# Side-chain swaps in a minibinder against a Lautropia AhpC/TSA family antioxidant protein

The binder covered a surface made largely of loops on its target, an AhpC/TSA family antioxidant protein from Lautropia. A tryptophan, a cysteine and neighbouring prolines offered nonpolar surface, alongside accessible backbone and several arginines.

Target sequence: MILHRFTPPSLRPLLPALLLGLSLSLTSPAMASAPDGEQPAQAASTGATPLDQLAQKKFPAPDGSALDVATLKGKPVVINFWATWCPPCIREMPDLAALAREMGDQAAFLGIAADTDGNVKKFTAKNPGIDFPLVLAGYNALNLSRQWGNERGGLPFTVVLDAKGQIQWRHSGTVDVEALRSMLKSGELR

Starting binder: MDLDKLSKKELIKFMMYAFPGATEKEAEDHLEEMPDKNSPAYQGLKYMFNQTPEEEIKKVLNQ

Folding the sequences together gives this model.
């Protein structure tokens, strides 16, 4: 087996669901895990916002330190899934870094690398202008991106969280930085 | 289906799918720079391929 380690049962201790909640919402994802003792209505909101989900992964920064989730709360967060082996990812990062510096404390930026520690450390050493926070997620970054709506599973993939940690925008492929700037300055994500 | 068995042309098609916005030239150049199948680049692409539904792979490769 590869071990299937694939899924220890304990990783899915879903309560027996309130399945049919009322048989009216037959295929609602929010009802799928329902007799569970989890939150009342939405599986996607089972007590964990996207920001909470990210925090629970405990992905380290390249220096080994933990991501400080408090720095991401209360303001919009631009989260970019990338890798050093993704040419369009690398092409867009200087523009994202410039926007991160422009926004200052008005928005947080975070790069989640689907890559090895060594590759990311080498990249940051060669690219000091890319100075927004990065975390090392290995290939599990791609799984998280799919959970957040990256249906193709490709890179780059960018989401924007509002001040409450909920996803308000998703984009597959390189980002239009002017559109992102306008969104972040609009005040609607606060 | 197995990424290791794709032709060069098929691999370029998958790379353009995996990297939205990449041009064919970028995919060709990236593939030529890739040192071998053990590289993090190739292994990352293999991971993405293995996570892609087979029906979607077939669509990508038949374009």
């Amino acid at each position: 087996m590869i071990l299937h380690r694939f899924t220890p049962p304990s990783l899915r201790p879903l309560l027996p669901a309130l399945l049919l909640g009322l048989s009216l919402s037959l295929t609602s994802p929010a009802m799928a895990s329902a007799p569970d003792g989890e939150q009342p209505a939405q599986a996607a909101s089972t007590g964990a916002t996207p920001l909470d989900q990210l925090a629970q992964k405990k992905f380290p920064a390249p220096d080994g330190s933990a991501l400080d989730v408090a720095t991401l709360k209360g303001k919009p967060v631009v989260i970019n899934f990338w890798a050093t082996w993704c040419p369009p990812c690398i092409r867009e990062m200087p523009d994202l870094a410039a926007l991160a510096r422009e926004m200052g404390d008005q928005a947080a930026f975070l790069g989640i690398a689907a890559d090895t520690d060594g590759n990311v450390k080498k990249f940051t050493a060669k690219n000091p202008g890319i100075d927004f926070p990065l975390v090392l997620a290995g290939y599990n970054a791609l799984n998280l991106s799919r959970q957040w709506g990256n249906e193709r599973g490709g890179l780059p993939f960018t989401v924007v969280l509002d001040a409450k940690g909920q996803i308000q925008w998703r984009h597959s492929g390189t980002v239009d930085v002017e559109a992102l700037r306008s969104m972040l300055k609009s005040g609607e994500l606060r | 289906m197995d990424l290791d068995k794709l032709s060069k042309k098929e691999l370029i098609k998958f790379m353009m799918y995996a990297f939205p916005g990449a041009t064919e030239k970028e995919a060709e150049d990236h593939l030529e720079e890739m040192p071998d199948k053990n590289s993090p680049a190739y292994q990352g692409l293999k991971y993405m391929f293995n996570q892609t539904p087979e029906e979607e792979i077939k669509k990508v490769l038949n374009q």

All structures and binding outcomes described here were predicted computationally, not measured. In the starting model, the binder's first helix and the following loop met target residues W85 to P88, R152 and L155. Its second helix reached W85, P87 and R91, and its third ran past W85, Y139 and R146.

Each step altered the parent sequence, meaning the best design up to that point. Residues named here with numbers up to 63 are the binder's, and those with higher numbers are the target's.

1. E26Y and Y47V replaced a glutamate salt-bridged to target R91 and a tyrosine that lay against Y139 and L142 and hydrogen-bonded to N143. Computed binding went down. Y26 rested on P88, and V47 reached only Y139. A short, beta-branched valine may have suited this helical site poorly, although either swap could have been responsible.

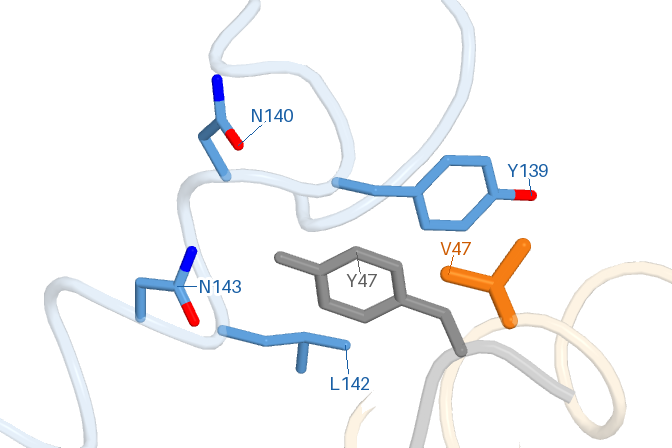
Y47V beside target Y139, L142 and N143, with the old side chain gray, the new one orange and target residues blue. Only one of the repeated predictions is pictured each time, with dashes for its possible hydrogen bonds; the discussion ignores those that don't recur across predictions.

2. E26R reversed the charge facing R91, while Q43M replaced a glutamine that grazed Y139. Predicted binding fell. R26 sat close to R91, and M43 found no lasting partner. Repulsion between arginines placed this way may have contributed, but the swaps were not separated.

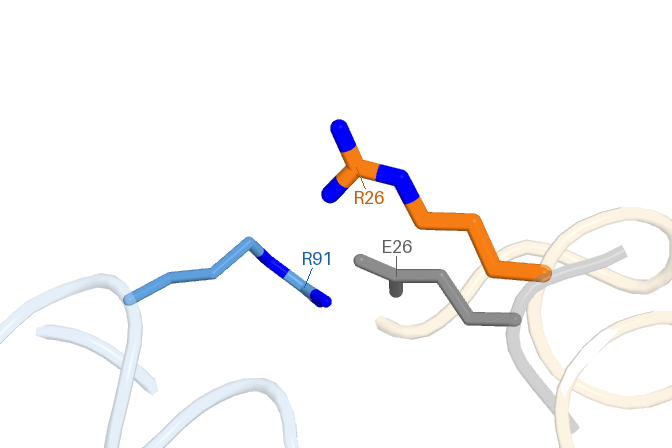
E26R beside target R91.

3. Y47H and Q51S changed the ring against Y139, L142 and N143 and a residue whose backbone bonded to R146. Computed binding held level, and the parent sequence stayed. H47 reproduced the tyrosine's contacts and S51 kept the backbone bond, which probably explained the tolerance.

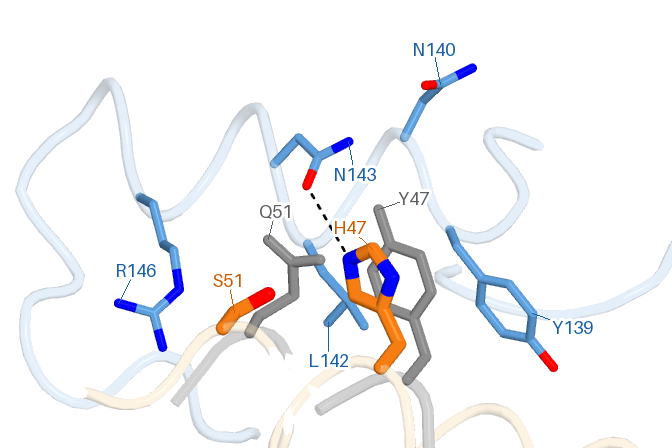
Y47H and Q51S with target Y139, L142, N143 and R146.

4. F19I altered the loop residue covering W85 through P88, and M48Q the methionine against W85 and G154. Computed binding dropped sharply. I19 lost P87, while Q48 touched W85 and L142 and bonded to the G153 backbone. A polar amide may have been costly in these nonpolar surroundings, or isoleucine's branching may have fitted the loop badly.

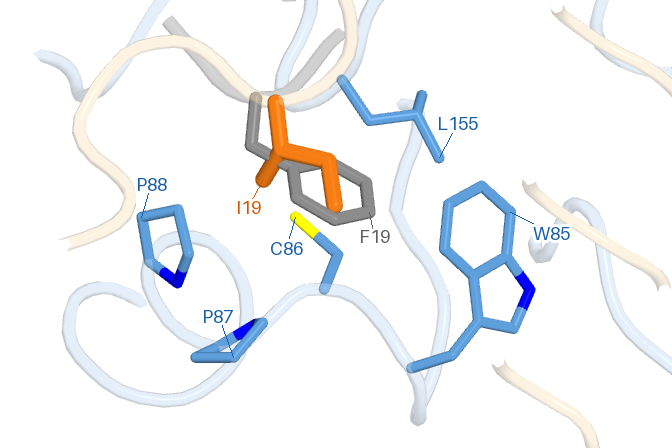
F19I against target W85, C86, P87 and P88.

5. A18L and G44V enlarged an alanine paired backbone to backbone with L155 and a glycine that skimmed W85 and Y139. Predicted binding was essentially unchanged, and neither swap was kept. L18 added G154 and V44 settled against W85 and Y139, but contacts with P87 and N119 were lost at binder positions 19 and 40, perhaps offsetting the gains.

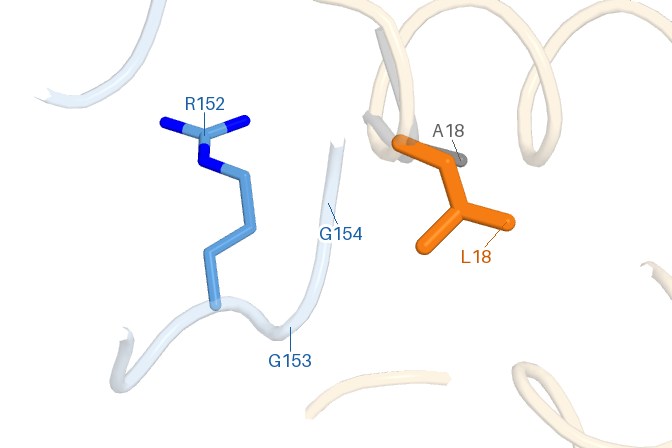
A18L beside target R152, G153 and G154.

6. A22L extended a loop alanine touching P88, and Y47F removed the hydroxyl from the tyrosine bonded to N143. Computed binding went up, and both swaps entered the parent sequence. L22 lay on P87, F47 covered Y139, L142 and N143, and F19 now reached L155. Fuller nonpolar packing was the likely benefit, and the bond to N143 appeared dispensable.

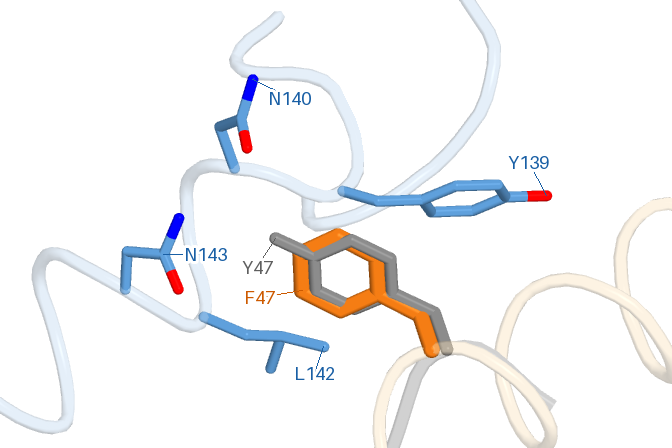
Y47F with target Y139, L142 and N143.

7. A18L, at the backbone pairing with L155, was combined with P20M, at the proline against R152 and G173. Modelled binding fell steeply. The pairing survived and M20 even added S172, so the contacts offered little explanation. Since L18 had been tolerated in step 5, suspicion fell on losing proline's restraint of the loop.

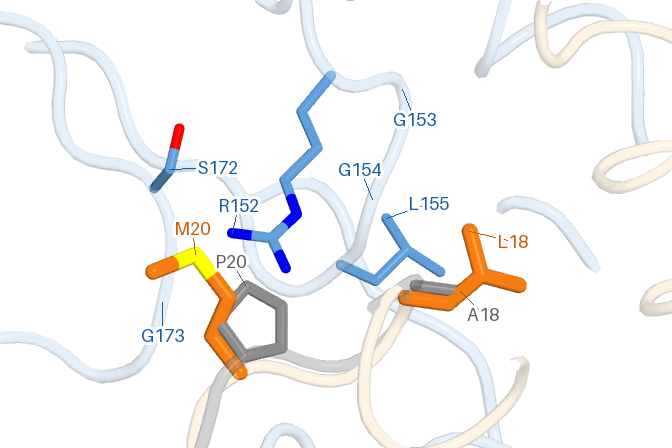
P20M and A18L near target R152, L155, S172 and G173.

8. A18I changed the same alanine, and H30Y replaced a histidine that touched W85 and P87 and bonded to the W85 backbone. Computed binding declined. Both positions kept their hydrogen bonds, but Y30 no longer lay against W85, and L22 and P40 lost contacts. The larger ring may have nudged the binder out of place, though isoleucine could have contributed.

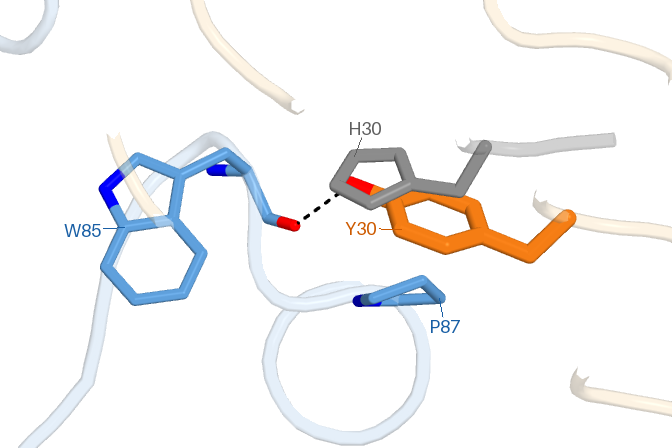
H30Y beside target W85 and P87.

9. H30F and Q51N replaced that histidine and the glutamine whose backbone bonded to R146. Predicted binding went down. N51 preserved its bond, whereas F30 touched W85 and P87 without bonding to the W85 backbone. Phenylalanine's lack of a side-chain donor seemed the likelier cause.

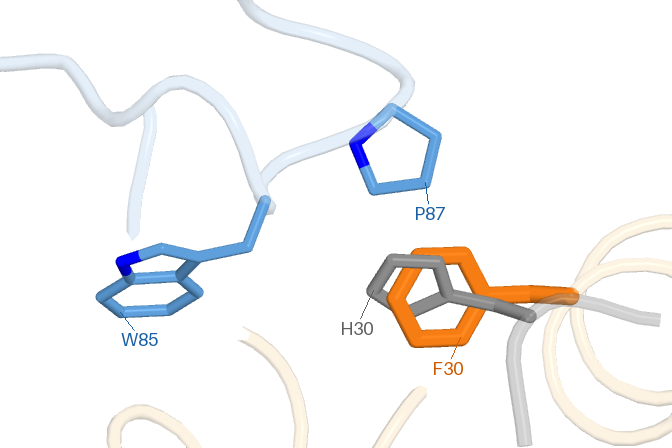
H30F beside target W85 and P87.

10. F19L changed the ring spanning W85 to P88 and L155, and T52D a threonine at the fringe of R146 and R152. Computed binding scarcely moved, so the parent sequence stood. L19 retained W85, C86 and L155 but left the prolines, while D52 formed a salt bridge with R146. The new charge pair may have balanced the lost packing.

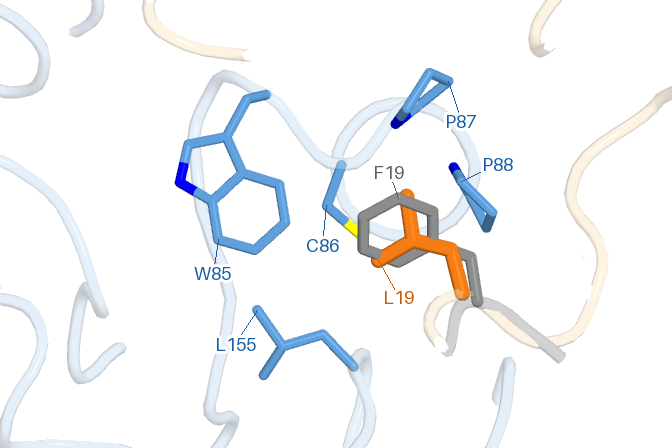
F19L with target W85, C86, P87, P88 and L155.

11. P40F and G44S replaced a third-helix proline, which touched T116 and N119 and bonded through its backbone to Y139, and the glycine near W85 and Y139. Computed binding rose, and both were carried forward. F40 spread across A114, D115, T116, G138 and Y139, while S44 touched W85. The ring probably filled space beyond proline's reach, although its share was not isolated.

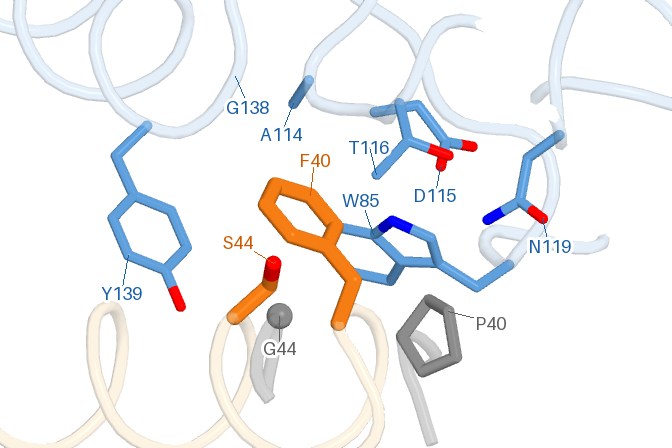
P40F and G44S among target W85, A114, D115, T116, G138 and Y139.

12. H30Q exchanged the histidine at W85 and P87, and S44G returned the serine against W85 to glycine. Predicted binding went up, giving a new parent sequence. Q30 kept the bond to the W85 backbone, the backbones of G44 and F40 bonded to Y139, and F40 and L45 gained contact with W85. Together, the swaps may have let the third helix sit closer.

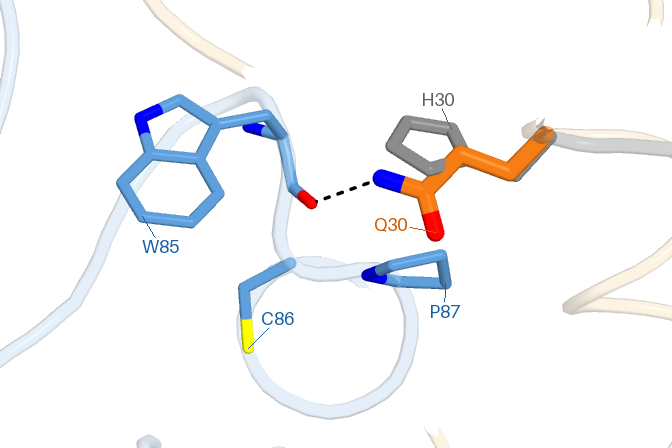
H30Q beside target W85, C86 and P87.

13. F40D and M48Y replaced the ring lodged among W85, A114 to T116, G138 and Y139, and the methionine against W85, L142, G154 and L155. Computed binding plunged. D40 traded the ring's contacts for a salt bridge with K122, and Y48 bonded to the R152 backbone but left L142 and L155. The new polar links apparently could not repay the lost nonpolar burial.

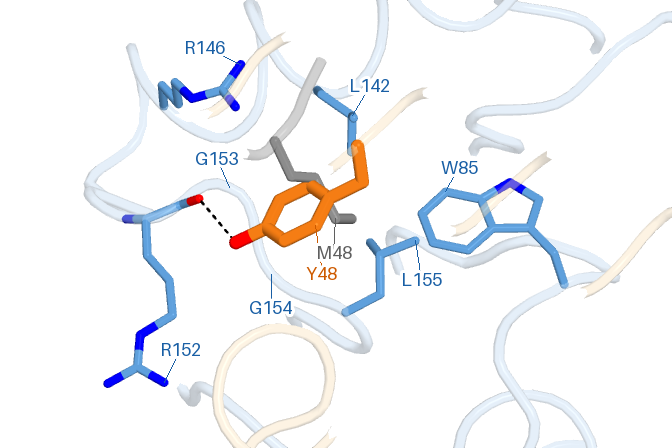
M48Y near target W85, L142, R152, G154 and L155.

14. F40I and L45V put smaller hydrophobic side chains in place of that ring and the leucine on W85. Modelled binding decreased. I40 retained only T116 and its backbone bond to Y139, and V45 hardly reached W85. This suggested that size and shape mattered as well as hydrophobicity.

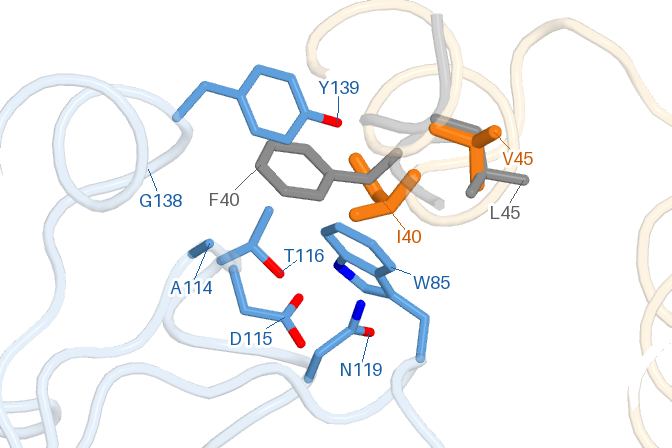
F40I and L45V with target W85, T116 and Y139.

15. F40N changed the same ring, and T52I the threonine loosely adjoining R146 and R152. Computed binding went far down. N40 hydrogen-bonded to D115 and Y139 and touched N119, while I52 remained peripheral. Losing the broad aromatic contact was the more plausible cause.

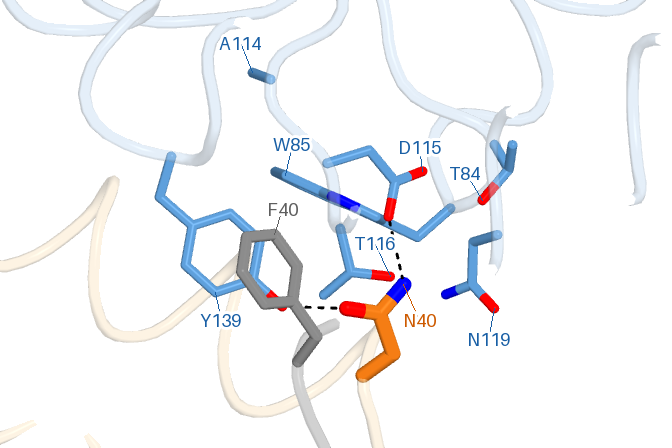
F40N among target W85, D115, N119 and Y139.

16. A41G and L45E altered third-helix residues that both leaned on W85. Predicted binding fell heavily. Neither replacement held a stable contact, Q30 lost its bond to W85, and F40 slipped from A114 and G138. Stripping nonpolar cover from the tryptophan probably loosened the neighbouring interface, and glycine may also have weakened the helix.

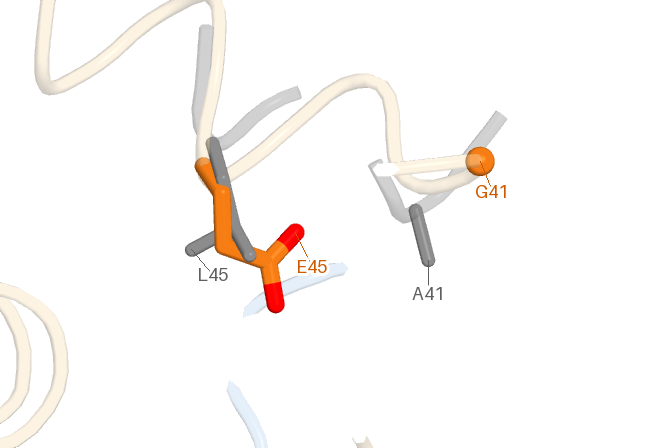
L45E and A41G, with the old binder superimposed on the new pose.

17. E26R reversed the charge paired with R91, and F47L replaced the ring on Y139, L142 and N143. Computed binding stayed about level, and the parent sequence was retained. L47 touched only Y139, and R26 lay on P87 without the close approach to R91 seen in step 2. Neither the salt bridge nor the ring seemed essential in this background.

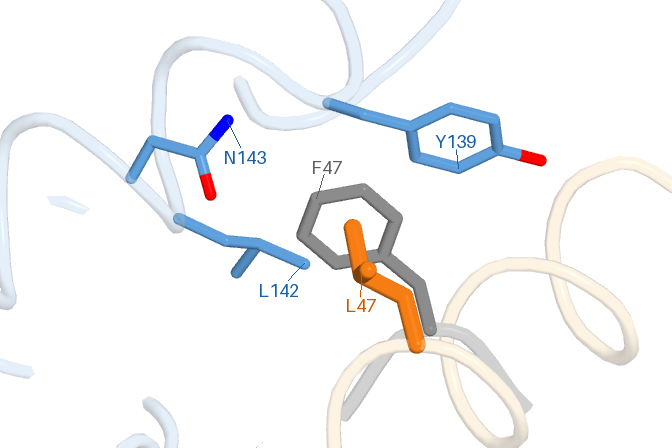
F47L beside target Y139, L142 and N143.

18. F40D and M48S replaced the ring between W85 and Y139 and the methionine spanning W85, L142, G154 and L155. Computed binding went down by a wide margin. D40 bonded to N119 and S48 to the G153 backbone, while A41 and L45 came away from W85. Small polar groups again appeared to be poor substitutes for hydrophobic bulk.

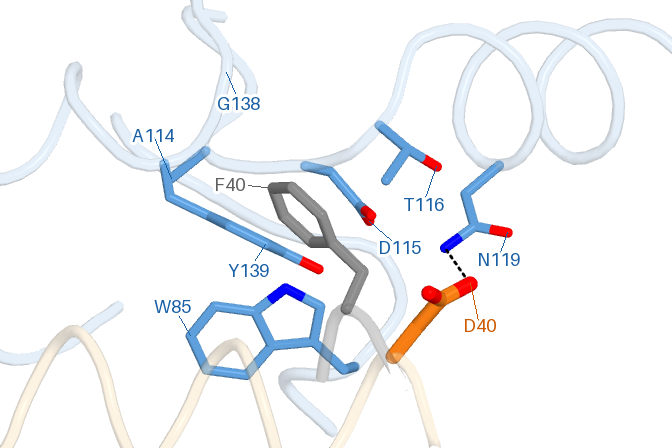
F40D among target W85, T116, N119 and Y139.

The best design overall came from step 12. It carried A22L, H30Q, P40F and Y47F, with position 44 back at glycine, and its computed binding was far above that of the starting binder.

Final binder: MDLDKLSKKELIKFMMYAFPGLTEKEAEDQLEEMPDKNSFAYQGLKFMFNQTPEEEIKKVLNQ

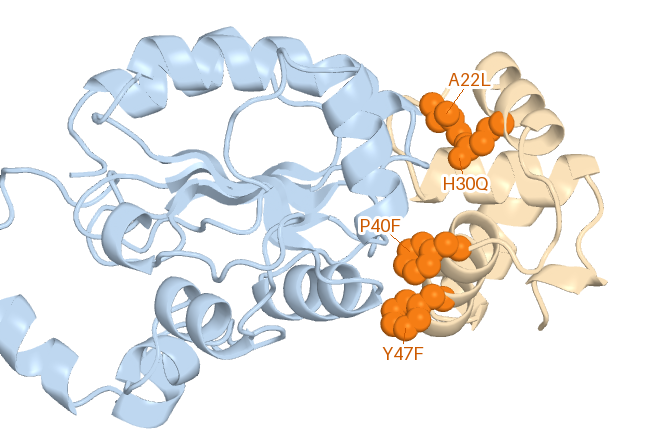
The final complex, with the target pale blue, the binder pale orange and side chains that differ from the start as orange spheres.

The final interface was confidently predicted, and the predictions favored nonpolar cover around target W85, supplied by binder F19, F40, A41, L45 and M48. The strongest case was for phenylalanine at 40, reaching A114 to T116, G138 and Y139, since every design that replaced it fared worse, though always alongside another swap. Leucine at 22 against the target prolines and phenylalanine at 47 were favored as a pair, while leucine was tolerated at 19 and 47.

Around that core, the models favored a backbone pairing from position 18 to L155, proline at 20, a modestly sized donor such as glutamine at 30 for the W85 backbone, and glycine at 44 alongside that glutamine. The salt bridge from 26 to R91 looked negotiable. The predictions argued against tyrosine or phenylalanine at 30, smaller side chains at 40, 41 and 45, and above all polar or charged groups at 40, 45 and 48, even where these formed new hydrogen bonds or salt bridges.